# Variants of an antibody Fv against a DUF465 domain-containing protein

The target was a DUF465 domain-containing protein from the Terrabacteria group: MDDSERLARFEAVLAALLAEQESVCATLEGLRAQGKTRTATYQQLTARKLALKSMLGAFEEQGLL

The starting Fv was: VH: EVQLVESGGGLVQPGGSLRLSCAASGFTFRYYYMNWVRQAPGKGLEWVGQIRPKVGGGTTHYAESVKGRFTISRDDSKNSLYLQMNSLKTEDTAVYYCARDSSVHSASDYWGQGTTVTVSS VL: DIVMTQTPLSLSVTPGQPASISCKSSQSLQEGGYPLYLNWVLQKPGQSPQRLIYETSKRFSGVPDRFSGSGSGTDFTLKISRVEAEDVGVYYCMQGLGLPTFGQGTKLEIK

Backbone model:
């Protein structure tokens, strides 16, 4: 695997994390507007959002964001 | 160092149009939510609108007071954010700031110096 | 939209004395049991806004430790333990849970 291919794979992972973060945030916004903040789905997505925040934080610390 | 520099402000008559630019540097612009925030003379901060990264759909969102008149766009190849303002009203007179959102801090963490728009007969 | 309400709107403080600013949100800013979405921003006279506090209580780099934030749910407070002349300006709370919104601002003056 050459350096260009490795970089493309790293950027794909980062892009997937960013896309998932937006999807999770939008879903949580919708559930919040419906008053569905005490459901298992809301709790699972909140936990996922926190995990994404931590992972993206590692990228930001390295100046990759 | 993160930098944001607004430009394109000026004097315009009601009903006119103006296009603002924000040049970004020091970060990977294409990954960030970007906002326009304005401040009328002697008043507080008012959010105007937001554009999200293309990777997540590239959606735009607007305050009700500007919806239909203002259009936010971005050019990720030029690290630039734009605000197209049409059908301007005297109430749109303000200093306009671009601001970067950090999803990590859940905050607008960097602000530009602002560009002044005056809408007057 | 999440409405942010600040009190007081104006505050005059003797140098060296403490100051306290309240911010209330129309919706909870907690997520996962943590108050993640409340921020404070300072606008000094003639300047653009600058970041101060994130996640209710965490200072951005370069912010003096005399600034402290606290709160949870819908009720939040910014405190300055000893006000200095350079602290003059307008303080805004803002939320990052949804599309950003700001409080009305609290003008801090030295008397």
């Amino acid at each position: 695997m050459d350096d260009s291919e490795r970089l493309a794979r790293f950027e794909a992972v980062l892009a997937a994390l960013l896309a998932e973060q937006e999807s999770v945030c939008a879903t949580l916004e919708g559930l919040r507007a419906q008053g569905k903040t005490r459901t298992a789905t809301y709790q699972q997505l909140t936990a996922r959002k926190l995990a994404l925040k931590s992972m993206l934080g590692a990228f930001e610390e390295q100046g990759l964001l | 160092e993160v930098q944001l520099v607004e430009s394109g402000g000026g004097l315009v008559q009601p009903g006119g149009s103006l296009r603002l630019s924000c040049a970004a540097s020091g970060f990977t612009f294409r990954y960030y939510y970007m906002n326009w925030v304005r401040q009328a003379p002697g008043k507080g901060l008012e959010w105007v609108g937001q554009i999200r990264p293309k990777v997540g759909g590239g959606t735009t969102h607007y305050a009700e007071s500007v919806k239909g008149r203002f259009t936010i766009s971005r050019d990720d190849s030029k690290n630039s954010l734009y605000l197209q303002m049409n059908s301007l009203k005297t109430e749109d007179t303000a200093v306009y700031y671009c601001a970067r959102d950090s999803s990590v801090h859940s905050a607008s963490d960097y602000w530009g110096q602002g560009t002044t728009v005056t809408v007057s007969s | 939209d999440i409405v942010m309400t600040q009190t007081p709107l104006s505050l005059s403080v003797t140098p060296g004395q403490p100051a306290s600013i309240s911010c209330k949100s129309s919706q909870s800013l907690q997520e996962g049991g943590y108050p993640l979405y409340l921020n404070w921003v300072l606008q000094k006279p003639g300047q653009s806004p600058q970041r101060l506090i994130y996640e209710t209580s965490k200072r951005f780099s370069g912010v003096p430790d005399r600034f402290s934030g606290s709160g949870s749910g819908t009720d939040f407070t910014l405190k300055i333990s000893r006000v200095e002349a350079e602290d003059v300006g307008v303080y805004y709370c803002m939320q990052g849970l949804g599309l950003p919104t700001f409080g009305q601002g609290t003008k801090l003056e030295i008397k």

The site was almost entirely helical. One stretch set Ala15, Leu18 and Ala19 beside the acidic Glu22 and Glu29, with Arg32 beyond. Another ran from Tyr42 past Lys49 and Lys53 to Glu60, followed by the terminal Leu65.

Binder residues carry H: or L: for the heavy or light chain, and target residues have no prefix. Numbering is sequential along each chain. Every structure and binding outcome here was computed, and none was measured. Each trial was compared with the reference, the best design up to that point.

## Trial 1

The swaps were H:p.Tyr31Asn/H:p.Val55Trp/L:p.Gly98Asp. H:Tyr31 had rested on Leu14, Leu18 and Leu65, and H:Val55 on Ala15 and Leu18, while L:Gly98 had no steady partner. Relative to the start, the predicted interaction was stronger, and this variant became the reference.

H:Asn31 kept only Leu18, H:Trp55 covered Leu18, Ala19 and Glu22, and L:Asp98 sat near the like-charged Glu29. Broader coverage of the helix may have outweighed that repulsion, though no swap was tested alone.

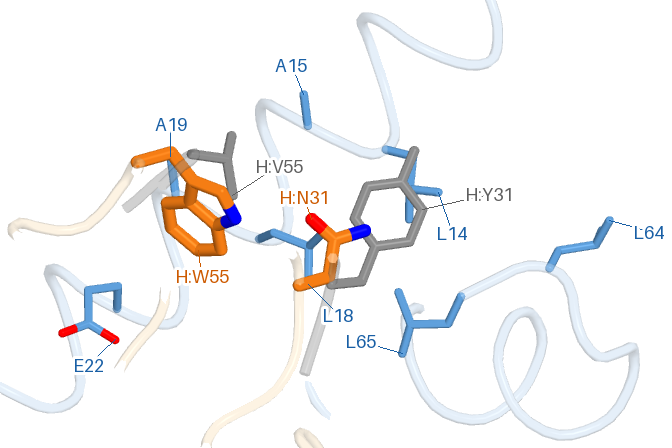
H:p.Val55Trp/H:p.Tyr31Asn beside Leu18, Ala19, Glu22 and Leu65, with old side chains gray, new ones orange and target residues blue. Here and below, any dashes link polar atoms that lie close in one sampled model; the discussion ignores those that don't recur across predictions.

## Trial 2

H:p.Tyr32Met/H:p.Ser102Val replaced residues that both hydrogen-bonded to Glu60. H:Tyr32 had also lain against Leu65 and bonded to its backbone. The variant showed poorer predicted binding.

H:Met32 still touched Leu65, but H:Val102 only grazed Glu60. Losing the hydroxyls and their hydrogen bonds was the likely cost.

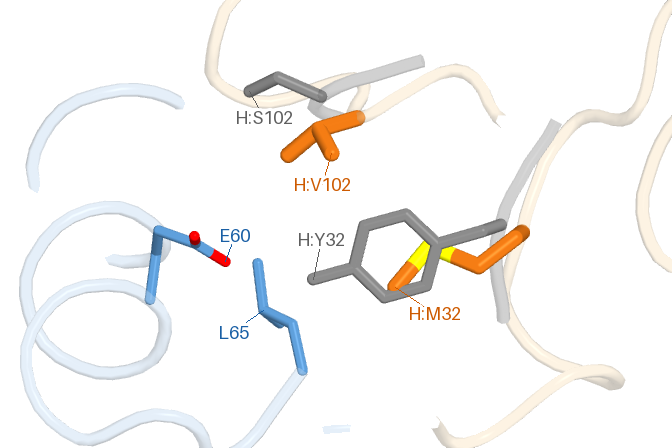
H:p.Tyr32Met/H:p.Ser102Val with Glu60 and Leu65.

## Trial 3

H:p.Arg100Lys/L:p.Tyr37Phe changed an arginine salt-bridged to Glu60 and a tyrosine hydrogen-bonded to Lys49. The variant was expected to bind less tightly than the reference.

H:Lys100 hardly reached Glu60, and L:Phe37 lay against Lys49 with no hydroxyl to offer. Conservative as they looked, these swaps probably gave up useful polar contacts.

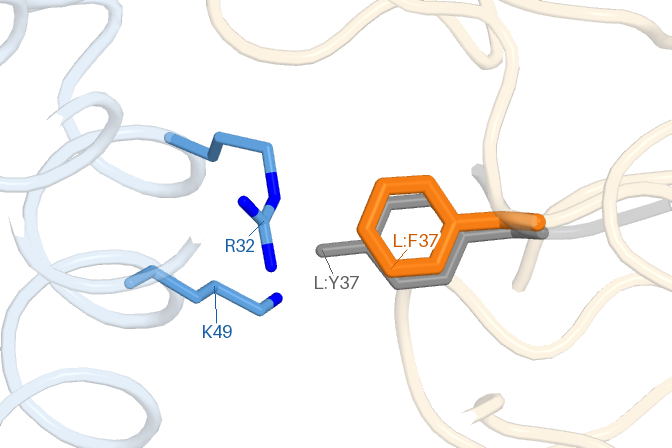
L:p.Tyr37Phe with Arg32 and Lys49.

## Trial 4

H:p.Pro53Leu/H:p.Trp55Ile altered CDR-H2, where the proline had no lasting contact and the tryptophan covered Leu18, Ala19 and Glu22. The modelled complex appeared far more stable than the reference, and both swaps were carried forward.

H:Leu53 made a backbone hydrogen bond with Glu22, and H:Ile55 fitted against Ala15, Leu18 and Ala19. Nearby, H:Tyr33 settled on Glu22 and H:Arg30 paired with Glu11. Replacing proline frees a backbone NH, which may explain the new bond, while isoleucine plausibly suited the shallow surface over the alanines.

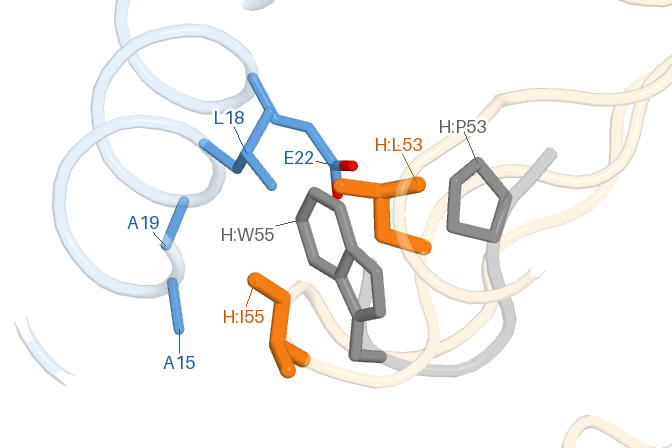
H:p.Pro53Leu/H:p.Trp55Ile with Ala15, Leu18, Ala19 and Glu22.

## Trial 5

Next came H:p.Tyr33Phe/H:p.Arg52Lys/L:p.Glu31Arg. H:Tyr33 had hydrogen-bonded to Glu22, H:Arg52 had leaned on it, and L:Glu31 had formed salt bridges with Arg32 and Lys49. The swaps made the predicted interaction far weaker.

No reliable pose emerged, so the new contacts were unknown. An arginine facing basic residues was a plausible cause, but so were the changes around Glu22.

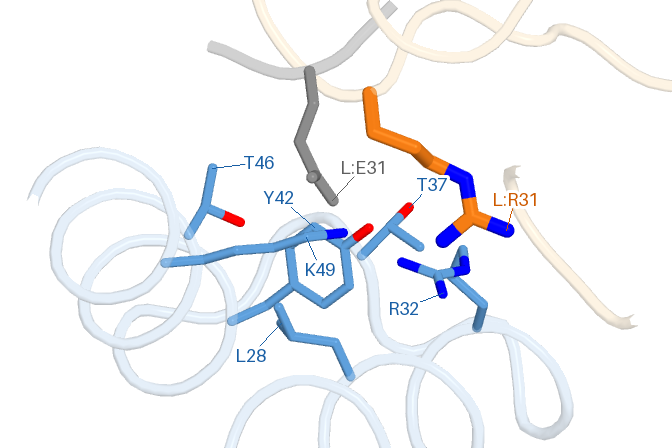
L:p.Glu31Arg laid onto the reference pose, with Arg32, Tyr42, Thr46 and Lys49.

## Trial 6

H:p.Arg52Asn/L:p.Gly32Asn replaced the arginine beside Glu22 and a glycine that brushed Thr46 and Leu50. The variant showed much poorer computed binding.

The Fv could not be placed with confidence. Losing a long, positive side chain near Glu22 and Glu29 may have hurt, as may constraining the light-chain loop.

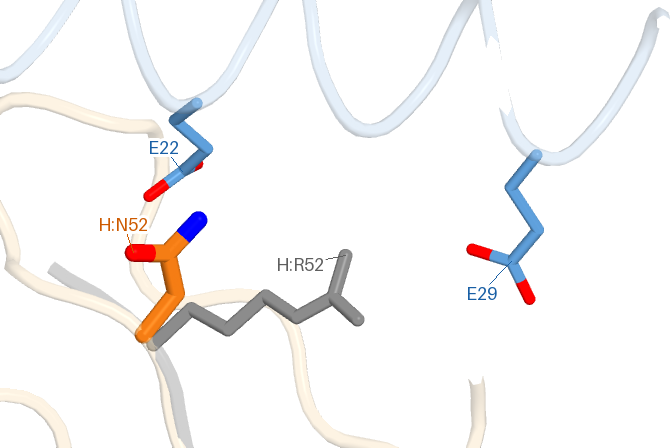
H:p.Arg52Asn superimposed on the reference pose, with Glu22 and Glu29.

## Trial 7

The swaps were H:p.Tyr33Trp/H:p.Val104Arg/L:p.Leu97Phe. H:Tyr33 had bonded to Glu22, and L:Leu97 had rested on Arg32. H:Val104 had touched Leu56 and Gly57, with a backbone hydrogen bond to Lys53. The variant was expected to bind about as well as the reference, which stayed.

H:Trp33 kept the Glu22 bond and added Cys25, H:Arg104 formed a salt bridge with Glu61, and L:Phe97 remained on Arg32. Losses elsewhere, including the H:Ser103 bond to Gln21, perhaps offset the gains.

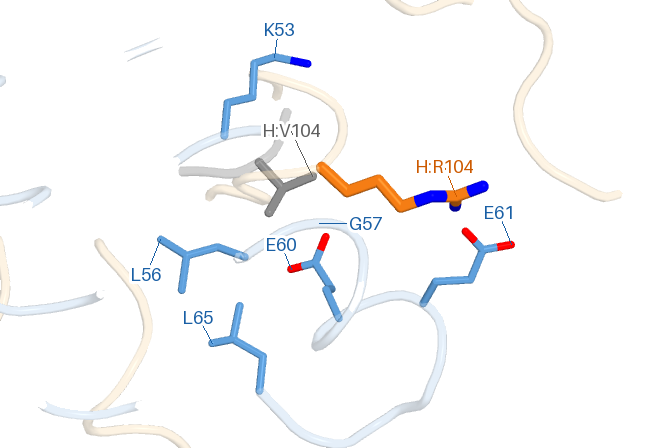
H:p.Val104Arg with Lys53, Gly57, Glu60 and Glu61.

## Trial 8

This trial combined H:p.Thr28Asn/H:p.Tyr32Ser/H:p.Val104Trp. H:Thr28 had skimmed Leu65, H:Tyr32 had held it by packing and a hydrogen bond, and H:Val104 had sat on Leu56 and Gly57. The modelled complex appeared far less stable than the reference.

H:Asn28 bonded to the backbone of Leu64 and Leu65, but H:Ser32 lost touch with the target. H:Trp104 left Leu56, and H:Tyr33 lost its Glu22 bond. The new bonds apparently could not repay those losses.

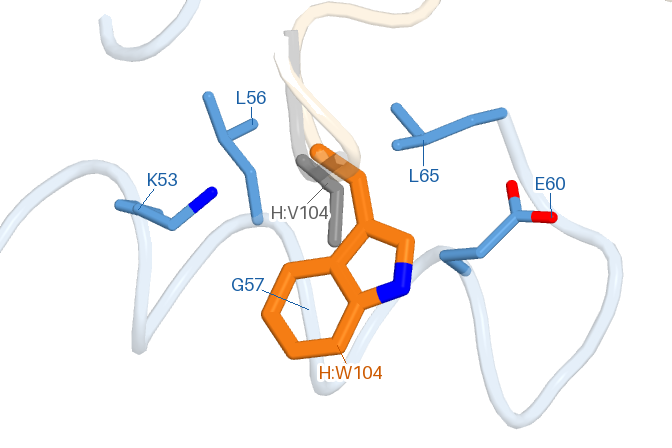
H:p.Val104Trp with Lys53, Leu56, Gly57 and Glu60.

## Trial 9

H:p.Asn31Tyr/L:p.Glu31Thr changed the asparagine on Leu18 and the glutamate paired with Arg32 and Lys49. Relative to the reference, the computed interaction was much weaker.

H:Tyr31 regained Leu14 and Leu65, whereas L:Thr31 touched only Thr46, and the H:Tyr33 bond to Glu22 disappeared. The lost polar contacts probably mattered more than the added hydrophobic ones.

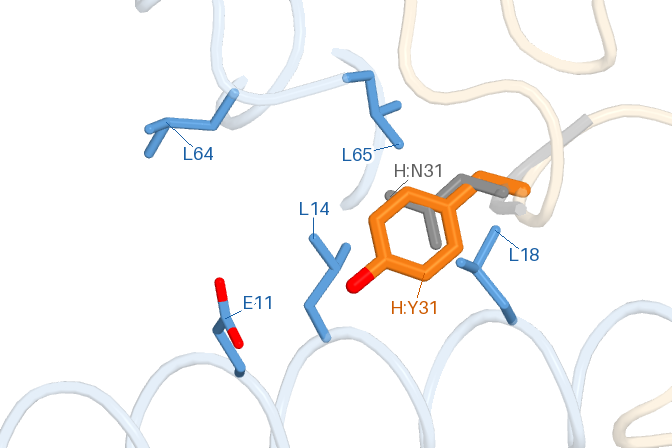
H:p.Asn31Tyr with Leu14, Leu18 and Leu65.

## Trial 10

H:p.Asn31Leu/H:p.Val104His replaced that same asparagine and the valine engaging Lys53, Leu56 and Gly57. The variant showed far poorer predicted binding.

H:Leu31 reached Leu18 and Leu65, while H:His104 traded the valine's contacts for a hydrogen bond to Glu60. H:Tyr33 again lost its Glu22 bond, and H:Ile55 left Ala19, suggesting that the larger residues disturbed how the heavy chain sat.

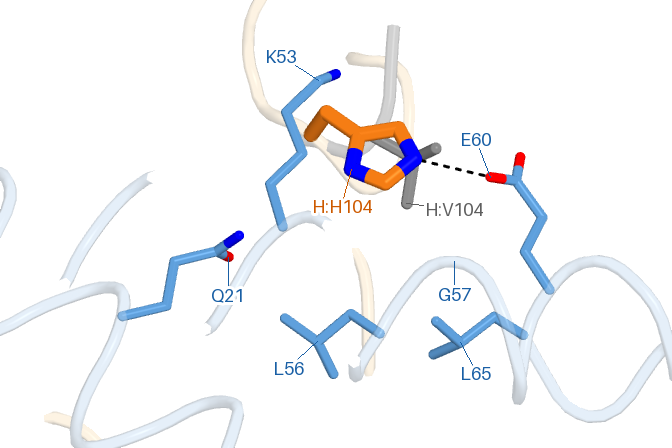
H:p.Val104His with Lys53, Leu56, Gly57 and Glu60.

## Trial 11

H:p.Tyr33Trp/L:p.Leu36Ile changed the tyrosine bonded to Glu22 and a leucine in glancing contact with Leu50. The variant was expected to bind more tightly, and it became the reference.

H:Trp33 preserved the bond and extended onto Cys25, while L:Ile36 had no steady partner. H:Leu53 gained packing against Glu22, although L:Glu31 and L:Tyr37 lost their polar links to Lys49. The indole, which adds surface while still donating a hydrogen bond, may have helped, but its effect was not isolated.

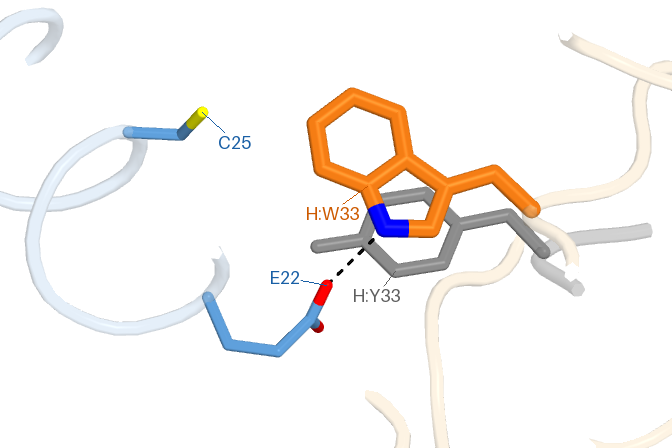
H:p.Tyr33Trp with Glu22 and Cys25.

## Trial 12

The swaps were H:p.Asn31Ser/H:p.Val104Leu. H:Asn31 had touched Leu18, and H:Val104 had lain across Leu56, Gly57 and Glu60 with its backbone bond to Lys53. The modelled complex appeared less stable than the reference.

H:Ser31 held on to Leu18, but H:Leu104 kept only Gly57, and H:Ser103 lost its Gln21 bond. Even a modestly longer side chain may have pushed CDR-H3 off the helix.

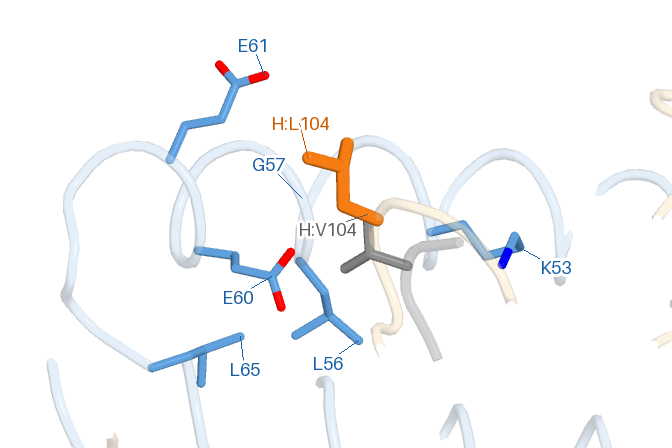
H:p.Val104Leu with Lys53, Leu56, Gly57 and Glu60.

## Trial 13

H:p.Ile55Val/H:p.Val104Arg replaced the isoleucine on Ala15 and Ala19 and the valine on Leu56, Gly57 and Glu60. Together they made the predicted interaction far weaker.

H:Val55 still touched both alanines. H:Arg104 kept Gly57 and the Lys53 backbone bond but lacked the Glu61 salt bridge of trial 7. Thinner packing may have contributed, though the contacts did not explain so large a drop.

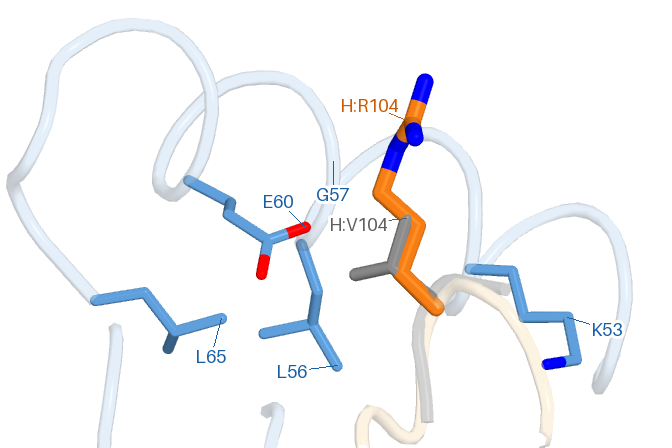
H:p.Val104Arg with Lys53, Leu56, Gly57 and Glu60.

## Trial 14

H:p.Arg30Asn/H:p.Arg52Asn exchanged one arginine that just reached Glu11 and another salt-bridged to Glu29. The variant showed much poorer computed binding.

Its pose was too uncertain to interpret. Every variant that replaced H:Arg52 had ended this way, which suggested that the arginine mattered, although other swaps always came with it.

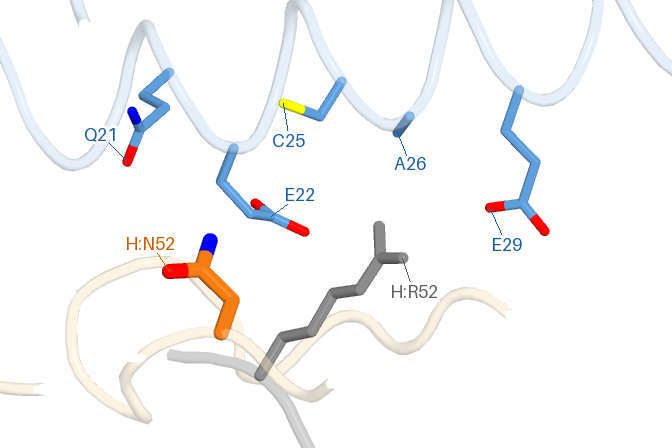
H:p.Arg52Asn with Glu22, Cys25 and Glu29.

## Trial 15

L:p.Glu31Asp/L:p.Leu97Phe changed the glutamate, by then hydrogen-bonded to Tyr42, and a leucine that met Arg32 through packing and a backbone bond. The variant was expected to bind less tightly than the reference.

L:Asp31 kept its hold on Tyr42. L:Phe97 touched Arg32 without the backbone bond, and L:Asp98 lost its salt bridge there. A looser grip on Arg32 seemed the likeliest reason.

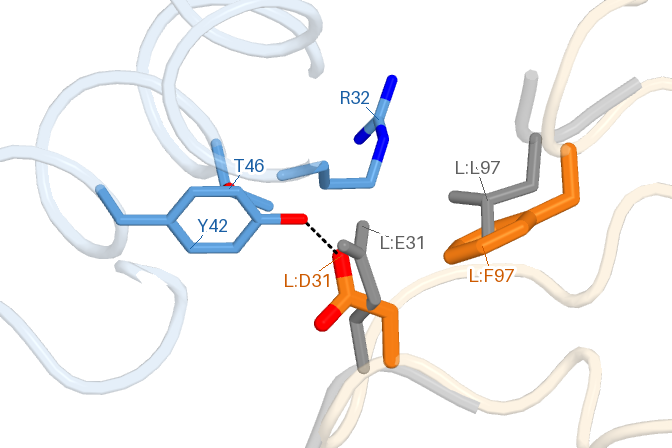
L:p.Glu31Asp/L:p.Leu97Phe with Arg32, Tyr42 and Thr46.

## Trial 16

Next came H:p.Ser103Trp/L:p.Tyr37Gln. H:Ser103 had bonded to Gln21 and made a backbone bond with Lys53, against which L:Tyr37 rested. The modelled complex appeared about as stable as the reference, which was retained.

H:Trp103 spread over Leu18, Gln21, Leu56 and Leu65 and made a backbone bond with Glu60, while L:Gln37 merely brushed Lys49. The added hydrophobic contact may have balanced a weaker hold on Lys53.

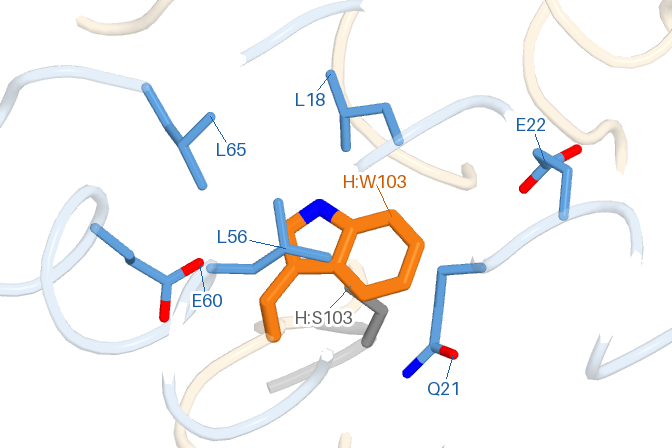
H:p.Ser103Trp with Leu18, Gln21, Leu56 and Leu65.

## Trial 17

The swaps were H:p.Tyr32His/H:p.Leu53Val/H:p.Ser102Phe. H:Tyr32 had held Leu65, H:Leu53 had engaged Leu18 and Glu22, and H:Ser102 had grazed Glu60. Relative to the reference, the predicted interaction was far weaker.

There was no dependable pose to show why. Shorter side chains at H:32 and H:53, or crowding at H:102, could each have contributed.

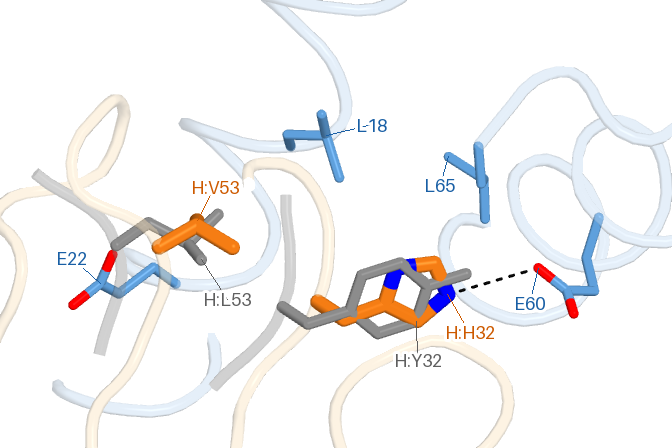
H:p.Tyr32His/H:p.Leu53Val with Leu18, Glu22, Glu60 and Leu65.

## Trial 18

H:p.Ser102Asp/H:p.Ser106Tyr replaced one serine at the edge of Glu60 and another hydrogen-bonded to Lys53. The variant showed essentially unchanged predicted binding and was not carried forward.

H:Tyr106 bonded to Gln21 and lay against Cys25 and Lys49. However, H:Asp102 put a negative charge beside Glu60, and H:Trp33 lost its Glu22 bond, so gains and losses probably cancelled.

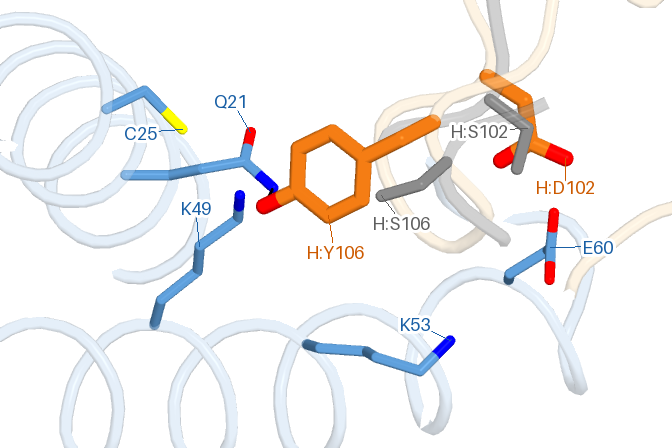
H:p.Ser102Asp/H:p.Ser106Tyr with Gln21, Cys25, Lys49, Lys53 and Glu60.

## The best design and what the target wants

The highest-ranked variant came from trial 11: VH: EVQLVESGGGLVQPGGSLRLSCAASGFTFRNYWMNWVRQAPGKGLEWVGQIRLKIGGGTTHYAESVKGRFTISRDDSKNSLYLQMNSLKTEDTAVYYCARDSSVHSASDYWGQGTTVTVSS VL: DIVMTQTPLSLSVTPGQPASISCKSSQSLQEGGYPIYLNWVLQKPGQSPQRLIYETSKRFSGVPDRFSGSGSGTDFTLKISRVEAEDVGVYYCMQGLDLPTFGQGTKLEIK

It differed from the start by H:p.Tyr31Asn/H:p.Tyr33Trp/H:p.Pro53Leu/H:p.Val55Ile/L:p.Leu36Ile/L:p.Gly98Asp. Its predicted binding was far better, and its interface was modelled with confidence.

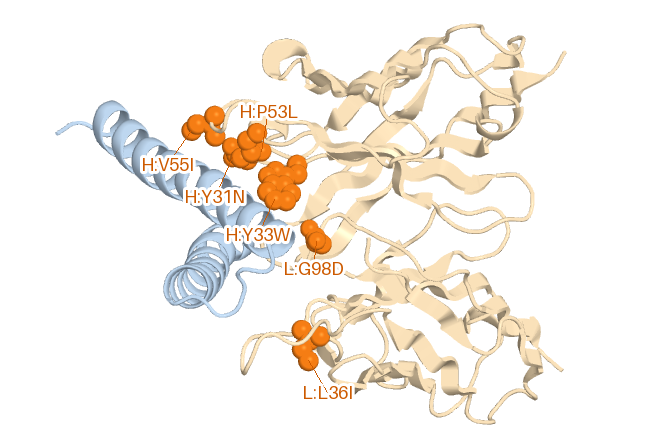
The whole final complex, with the target pale blue, the binder pale orange and side chains that differ from the start as orange spheres.

Since swaps always came in groups, preferences at single positions remained inferences. Along the Ala15 to Glu29 stretch, the predictions favored aliphatic residues at H:53 and H:55 over Leu18 and the alanines, with a small residue at H:31. Glu22 was best served by a backbone bond from H:53 and an aromatic hydrogen-bond donor at H:33, and Glu29 by arginine at H:52.

Across the rest of the site, they favored a compact valine at H:104 against Gly57, tyrosine at H:32 on Leu65, and leucine and aspartate at L:97 and L:98 around Arg32. Glutamate at L:31 suited the basic surroundings of Tyr42. Serines at H:103 and H:106 bonded to Gln21 and Lys53, though aromatics were tolerated at both in the combinations tried.

The predictions went against variants that replaced H:Arg52 or H:Tyr32, removed the negative charge at L:31, or stripped hydrogen-bonding groups near Glu60. No variant with a larger residue at H:104 came out ahead, and new contacts seldom paid when established polar ones were lost.